Target: DUF4296 domain-containing protein from unclassified Bacteroidota (possibly a single domain of it), sequence MKDKLKYIIFSILICCLFACSQNKDNLKKKQSPYILNRDSMINILVDIHLAEAYISYMQNKTANIKSTTKATYDSLLKRHNITIEILDSNLYYYASKPKELENMYQEVIMKITQK
Starting binder, a 75-residue minibinder, and the first running best: MKEFIRKLVELAVKGDDPEAREEFKKSLEEFAKSRSEEDYERAKEILKKINKDSSPIELLSILADFIAVFLLSKE

Predicted starting complex, target first:
């Protein structure tokens, strides 16, 4: 009933798009989505969860959490050499494969734990 | 710590079972409570996302958030 609202993690990522949505005029909308391999996507998911934890930690330590959030995600996108459109497409792609994503998340969790 | 996390992963994968989901939530609450009152209150906000409709993927994502939060705030 309310399960679709529980994908808030994906929605939080999309909230950052409001600050960066000016690139919507790109012609990439007609291209096939670029599908990142499993290992690359695992590493990106690790960085997403660490980024969200950092942003949450910074929430009461900065006057400008919106700027901090934007900078954090810009750095993540550069490190992985992807655009926000590629990230969003891949989140949707892997979300459509729930058993595979479940197995990937087990690796994500182990990698975060090792840090 | 690794064995604790592996147990939580096993519970999350079985998240369609109400008993497994409740044990998952209870285990995280007890861990956070043992650290500090501030950590416990913060963990409660993360754990409010867990409900009867939560999927295994949602529980695993919540666990990832939880671990990331506590890595930044402890030792």
């Amino acid at each position: 009933m309310k399960d679709k609202l529980k994908y808030i993690i994906f929605s939080i990522l999309i909230c950052c798009l409001f600050a960066c949505s000016q690139n919507k005029d790109n012609l990439k909308k007609k291209q096939s989505p670029y599908i990142l391999n499993r290992d690359s996507m695992i590493n990106i998911l690790v960085d997403i969860h660490l980024a969200e934890a950092y942003i949450s930690y910074m929430q009461n330590k900065t006057a400008n959490i919106k700027s901090t959030t934007k900078a954090t995600y810009d750095s993540l996108l550069k490190r992985h050499n992807i655009t926000i459109e590629i990230l969003d497409s891949n989140l949707y792609y892997y979300a459509s494969k729930p058993k595979e994503l479940e197995n990937m998340y087990q690796e994500v969790i182990m990698k975060i734990t090792q840090k | 710590m690794k064995e604790f996390i592996r147990k939580l992963v096993e519970l999350a994968v079985k998240g369609d079972d109400p008993e497994a989901r409740e044990e998952f939530k209870k285990s995280l609450e007890e861990f956070a409570k043992s650290r500090s009152e501030e950590d416990y209150e913060r963990a409660k906000e993360i754990l409010k996302k867990i409900n009867k409709d939560s999927s295994p993927i949602e529980l695993l994502s919540i666990l990832a958030d939880f671990i990331a939060v506590f890595l930044l705030s402890k030792e």

Everything here about structure or binding is computed by a structure prediction model; none of it has been measured at the bench.

Probably, D53G+A68R+L71Q leaves the binder binding the target much less tightly. In the running best, binder Ala68 sat against target Leu50, and binder Leu71 covered target Ile112 and Lys115, both from helix 4. Asp53, in a loop, only grazed target Met1. With the edits in, the model had no placement it trusted, so there are no new contacts to read. My inference is that a long charged Arg and a polar Gln suit this greasy helix face poorly, though the three edits can't be separated. The starting design stayed the running best.

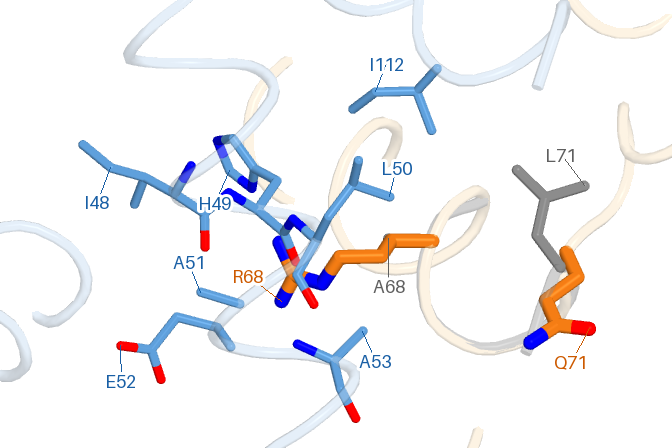
Close-up of A68R and L71Q laid onto the earlier design's pose, old side chains gray, new ones orange, and target residues including His49, Leu50, Ala53 and Ile112 blue. In every panel, a dashed line is a polar contact in that particular model; the text follows the consensus of the predictions, so the two can differ.

If I had to sum up E58K+A64S+L72H in a word, it'd be worse, and by a large predicted margin. Binder Leu72 had been lying against target Ala53 and Tyr54, and binder Ala64 against target His49, while Glu58 had no lasting contact. The modelled complex lost its defined pose. Swapping Leu72 for the more polar His probably gave up some greasy contact, but the mutant doesn't isolate that edit from the other two. Nothing was carried forward.

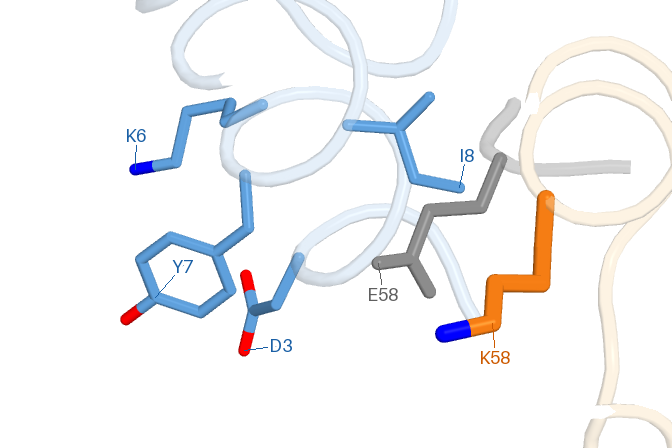
Close-up of E58K, with target residues Asp3, Lys6, Tyr7 and Ile8.

Model output for K49M+S61H+L71E: impaired binding to the target. This time the pose held, so the contacts can be compared. Binder His61 kept Ser61's contact with target Tyr105 and added target His49. Binder Glu71 still touched target Ile112 and picked up Thr113, but lost Lys115. Pro56 lost its contact with target Glu102, and Met49 had no steady partner. One plausible cost is placing a charged Glu against greasy Ile112. The running best was still the starting design.

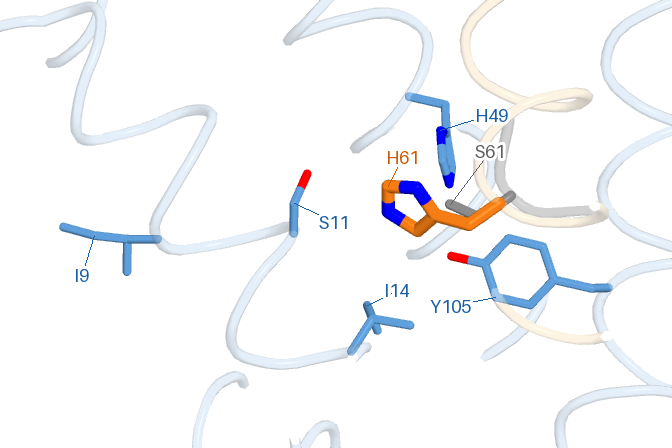
Close-up of S61H, with target residues Ile9, Ser11, Ile14, His49 and Tyr105.

If R6I+P56L+I67L is made, binding to the target is likely to be much poorer. All three side chains had been near the target: binder Arg6 brushed Met110, Pro56 sat on Glu102 and Ile67 on Ile112. The prediction for the mutant gave no dependable pose. Every replacement is greasy, so lost hydrophobicity is not an obvious explanation, and the old contacts don't show which edit did the harm. None of the three was kept.

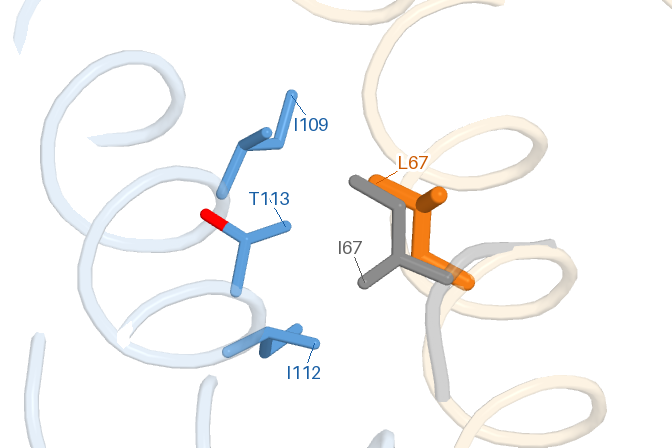
Close-up of I67L, with target residues Ile109, Ile112 and Thr113.

Probably, V9F+E58V+L63N leaves the binder binding the target far less tightly. Binder Val9, on helix 1, had touched target Gln106 and Ile109, and binder Leu63, on helix 4, had also covered Ile109. Glu58 had no steady contact to lose. The model could no longer place the binder with confidence. Polar Asn is a poor match for Ile109, and Phe is much bulkier than Val, so either could have contributed; this mutant can't say which. The running best didn't change.

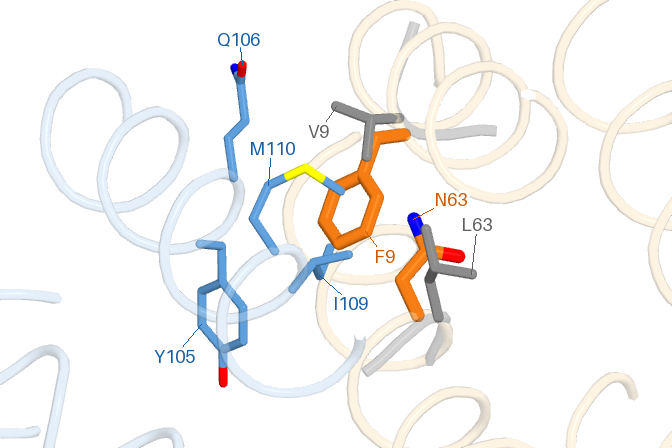
Close-up of V9F and L63N laid onto the earlier design's pose, with target residues Tyr105, Gln106, Ile109 and Met110.

If I had to sum up D53T+D65N+A68L in a word, it'd be worse, with a large predicted drop. Binder Asp65 had made a hydrogen bond to target His49, and binder Ala68 had fitted against target Leu50. No reliable pose came out for the mutant. Asn is polar but lacks Asp's negative charge, which may matter beside a histidine. Leu is greasy like Ala but larger, so size is another possible problem. The edits came as a set, and the set was dropped.

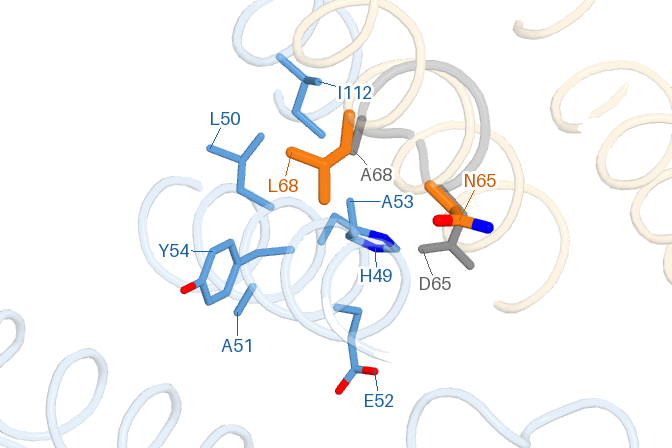
Close-up of D65N and A68L laid onto the earlier design's pose, with target residues His49, Leu50, Ala53, Tyr54 and Ile112.

Model output for V9I+V13K+I57L: improved binding to the target. Binder Ile9 kept Val9's contacts with target Gln106 and Ile109 and added Met110. Binder Lys13 settled on target Gln106, which Val13 had only skimmed. Binder Leu57 gave up target Pro98 but held Leu101 and Glu102 and gained Tyr105. Lys2 and Ala64 also picked up Met110 and Tyr105, while Pro56 lost Glu102. The extra carbon in Ile9 offers more greasy surface, a likely help, but the credit belongs to the trio. All three edits were carried forward into a new running best.

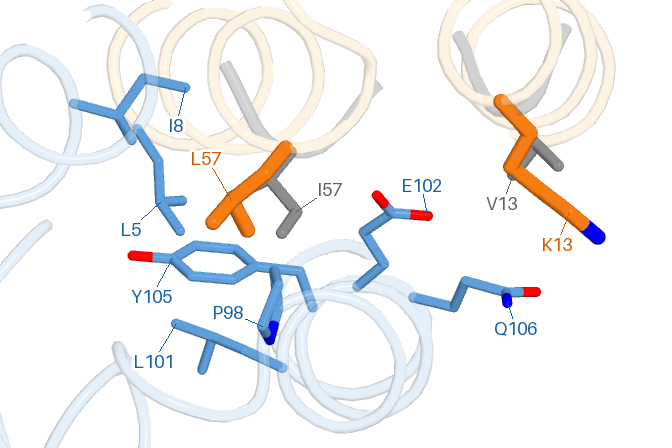
Close-up of V13K and I57L, with target residues Leu5, Ile8, Pro98, Leu101, Glu102, Tyr105 and Gln106.

If I5M+R42W+A68H is made, binding to the target is likely to be much poorer. Binder His68 actually made more contacts than Ala68: its side chain hydrogen-bonded to the backbone of target His49 and Leu50, and it also touched Ala53 and Ile112. Met5 gained a firmer hold on target Thr113, and Trp42 found no steady partner. Yet the whole binder moved in the model. The larger side chain at 68 may have forced that shift, though the other edits could share the blame. The running best kept Ile5, Arg42 and Ala68.

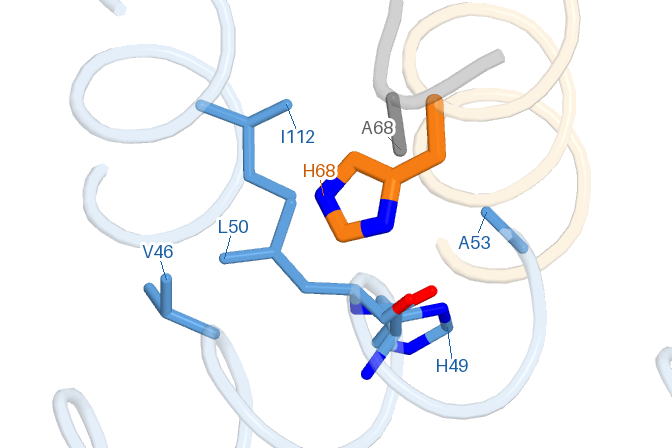
Close-up of A68H, with target residues Val46, His49, Leu50, Ala53 and Ile112.

Probably, D17I+F70L+L72I leaves the binder binding the target more tightly. Only position 72 had a steady target contact before or after. Binder Ile72 kept Leu72's contacts with target Ala53 and Tyr54 and added Tyr57, and binder Arg42 also came to rest on Tyr57. Ile is as greasy as Leu but branches closer to the backbone, and that shape may suit this spot. Ile17 and Leu70 had no steady target contact, so their share is unknown. All three edits joined the running best.

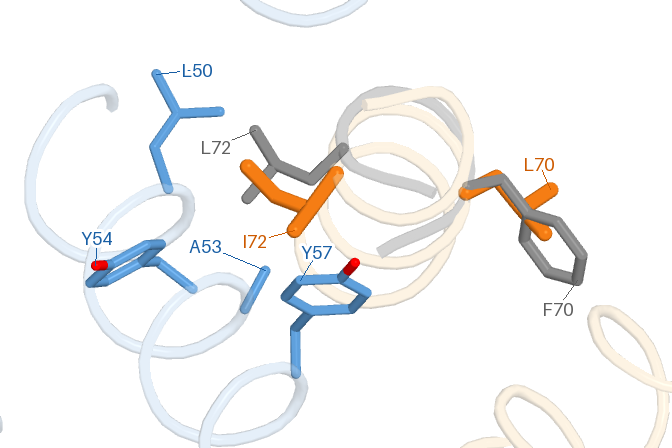
Close-up of F70L and L72I, with target residues Leu50, Ala53, Tyr54 and Tyr57.

If I had to sum up S27L+K49R+E75Q in a word, it'd be better, at least as predicted. The one new contact among the edited positions was at 49 on helix 3, where binder Arg49 lay against target Tyr7 and Lys49 had held nothing steadily. Arg has a flat, charged end group that can stack on an aromatic ring, a reasonable explanation for the contact. Leu27 and Gln75 stayed clear of the target, and whatever they added is not visible at the interface. The three edits were carried forward together.

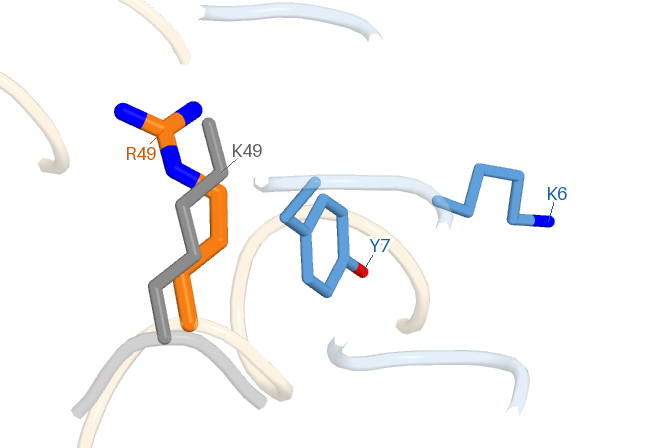
Close-up of K49R, with target residues Lys6 and Tyr7.

Model output for I9V+A64T+I72L: impaired binding to the target. Two of these edits restored the starting residues. Binder Val9 lost target Met110, and binder Leu72 lost target Tyr57, the same contacts that had appeared when Ile was put in at each position. Thr64 kept target His49 and Tyr105 and added Ile112, while Lys2 and Val69 lost contacts with Met110 and Ala53. Less greasy coverage at 9 and 72 probably explains part of the decline. The running best kept Ile9, Ala64 and Ile72.

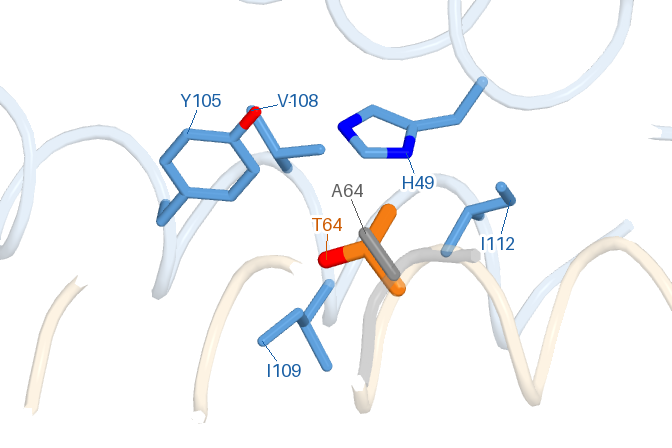
Close-up of A64T, with target residues His49, Tyr105, Val108, Ile109 and Ile112.

If L57E+L60M+D65V is made, binding to the target is likely to be far poorer. Binder Leu57 had covered target Pro98, Leu101, Glu102 and Tyr105, Leu60 had sat on Glu102, Tyr105 and Ile109, and Asp65 had hydrogen-bonded to His49. The model lost confidence in the pose. Glu57 would put a negative charge near target Glu102, which should repel it, and Val65 cannot replace Asp's hydrogen bond. Both are sensible suspects, but neither was tested alone. All three edits were discarded.

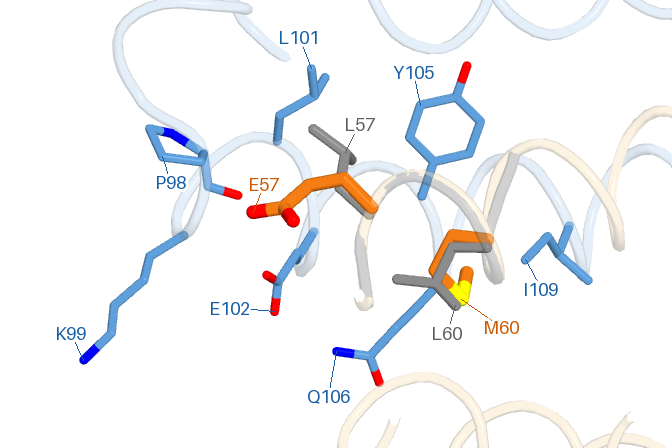
Close-up of L57E and L60M laid onto the earlier design's pose, with target residues Pro98, Leu101, Glu102, Tyr105, Gln106 and Ile109.

Probably, K2F+I5M+A68I leaves the binder binding the target much less tightly. Locally, contacts grew: binder Phe2 touched target Met110 and Gln114, Met5 sat on Thr113, and Ile68 reached Ala53 and Ile112 as well as His49 and Leu50. Lys13 also gained a hydrogen bond to target Gln106. But the binder shifted, and Arg6, Arg42 and Ala64 lost contacts with Met110, Tyr57 and Tyr105. Extra bulk at 68 is again a possible cause, not a proven one. The running best stayed put.

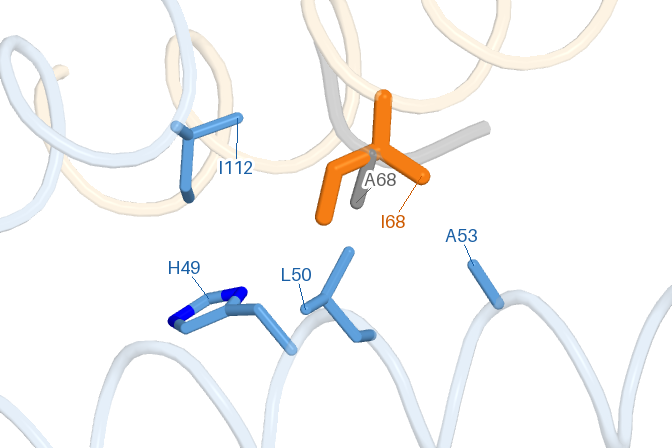
Close-up of A68I, with target residues His49, Leu50, Ala53 and Ile112.

If I had to sum up P56A+D65E+I72K in a word, it'd be worse, and the predicted loss is large. Binder Ile72 had been nestled among target Ala53, Tyr54 and Tyr57, Asp65 had its hydrogen bond to His49, and Pro56 only skimmed Glu102. The mutant's pose could not be trusted. Lys72 puts a charge where a greasy side chain had been, the likeliest problem on paper. Glu65 keeps the negative charge but is longer. The running best kept all three original residues.

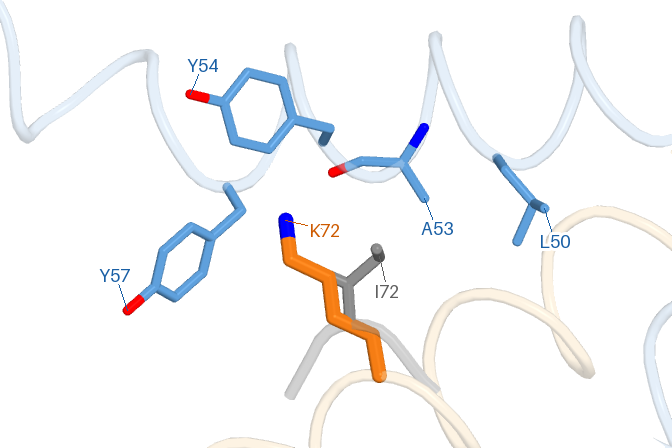
Close-up of I72K laid onto the earlier design's pose, with target residues Leu50, Ala53, Tyr54 and Tyr57.

Model output for K13T+I46F+S61F: essentially unaltered binding to the target. Binder Phe61 reached target Ile9, Ile12, His49 and Tyr105, where Ser61 had touched only Tyr105. Against that, Thr13 merely grazed target Glu102 and Gln106, and Lys2 and Arg42 lost Met110 and Tyr57. Phe46 made no steady contact. The broad, greasy Phe61 may have offset losses elsewhere, but the contacts don't settle it. With no clear gain, the edits weren't adopted.

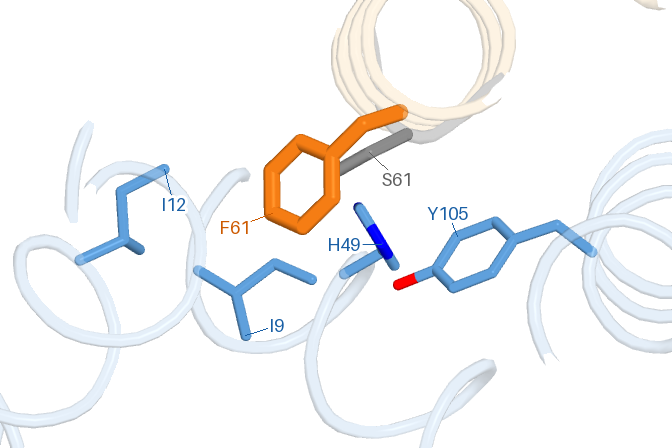
Close-up of S61F, with target residues Ile9, Ile12, His49 and Tyr105.

If K2H+R6M+I72V is made, binding to the target is likely to be comparable. Binder His2 and Met6 both stayed on target Met110, as Lys2 and Arg6 had, and Val72 kept all of Ile72's partners: Ala53, Tyr54 and Tyr57. Leu71 gained Ile112, while Lys13 lost Gln106. Val is smaller than Ile but has the same branched, greasy character, which fits the preserved contacts. The running best went on without these edits.

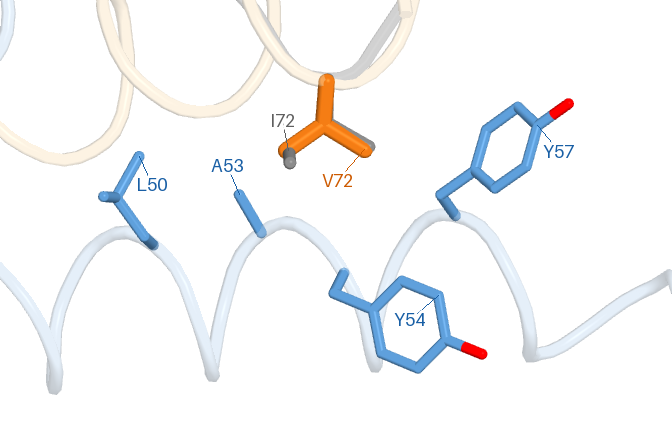
Close-up of I72V, with target residues Leu50, Ala53, Tyr54 and Tyr57.

Probably, R42T+L63M+A64V leaves the binder binding the target much less tightly. Thr42 lost target Tyr57, which Arg42 had reached, and Met63 lost its steady contact with target Ile109. Val64 held His49 and Tyr105 and added Ile109, but the binder shifted in the model, and Arg6 and Ile9 came away from Met110. Thr is much shorter than Arg, which may explain the lost reach at 42. The cause of the shift itself isn't clear. None of the edits was retained.

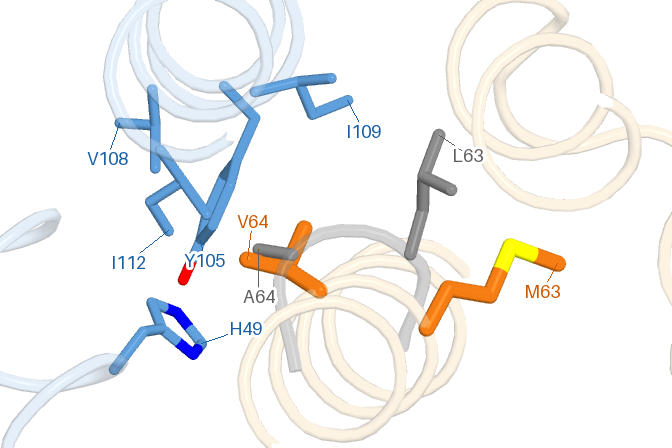
Close-up of L63M and A64V, with target residues His49, Tyr105, Val108, Ile109 and Ile112.

If I had to sum up E45R+L60I+A68S in a word, it'd be worse, as far as the model can tell. Binder Ile60 kept target Tyr105 and Ile109 but lost Glu102. Ser68 held both His49 and Leu50, and Arg45 touched nothing steadily. Ile9 and Arg42 also lost Met110 and Tyr57. Ser is close to Ala in size but more polar, a possible penalty beside Leu50, though the change at 60 may matter just as much. The running best was unchanged.

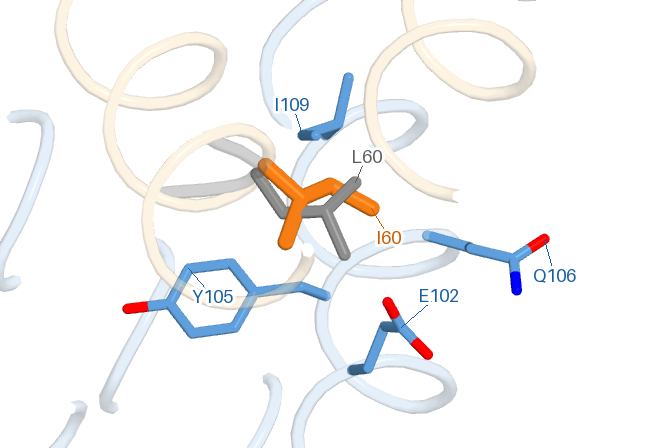
Close-up of L60I, with target residues Glu102, Tyr105, Gln106 and Ile109.

Model output for K2Q+A64N+I72M: strongly impaired binding to the target. Binder Lys2 had rested on target Met110, Ala64 on His49 and Tyr105, and Ile72 on Ala53, Tyr54 and Tyr57. No trustworthy pose emerged for the mutant. Asn64 is larger and more polar than Ala, a plausible misfit. Met72 is still greasy, so polarity can't be the complaint there, and its part remains open. The edits were not carried forward.

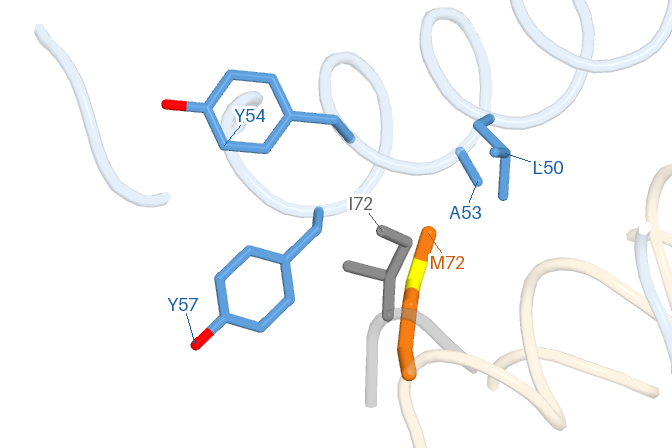
Close-up of I72M laid onto the earlier design's pose, with target residues Leu50, Ala53, Tyr54 and Tyr57.

The overall best is therefore the running best that took in S27L+K49R+E75Q on top of V9I+V13K+I57L and D17I+F70L+L72I. It is predicted to bind far better than the starting design, with a confident pose.

Best design: MKEFIRKLIELAKKGDIPEAREEFKKLLEEFAKSRSEEDYERAKEILKRINKDSSPLELLSILADFIAVLLISKQ

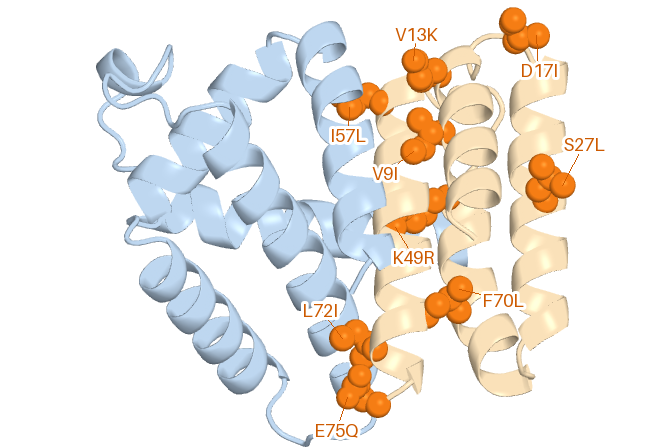
The whole final complex, target pale blue and binder pale orange, with side chains that differ from the start shown as orange spheres.

What the predictions favor for this target is a greasy helix 4 with a few polar contacts at chosen points. Leu57, Leu60 and Leu63 cover the stretch from target Pro98 to Ile109, and every replacement tried for those leucines came in a mutant that fared worse. At 72, by target Ala53, Tyr54 and Tyr57, branched Ile or Val looks best; His, Lys and Met all appeared in much worse mutants. Ala68 and Ala64 are best left small: larger residues there, and even Ser, went with losses. Asp65, bonded to target His49, should stay, since Asn, Val and Glu all came with large drops.

On helix 1, Ile9 is favored over Val, and Phe there came with a collapse. Positions 2 and 6 look more tolerant, as His2 and Met6 together held target Met110. On helix 3, Arg49 and Arg42 are worth keeping for target Tyr7 and Tyr57. Position 61 accepted Phe without a clear gain. Avoid charge or extra bulk in the middle of helix 4. Because edits always came in threes, treat each of these as a lead to test singly, not a settled rule.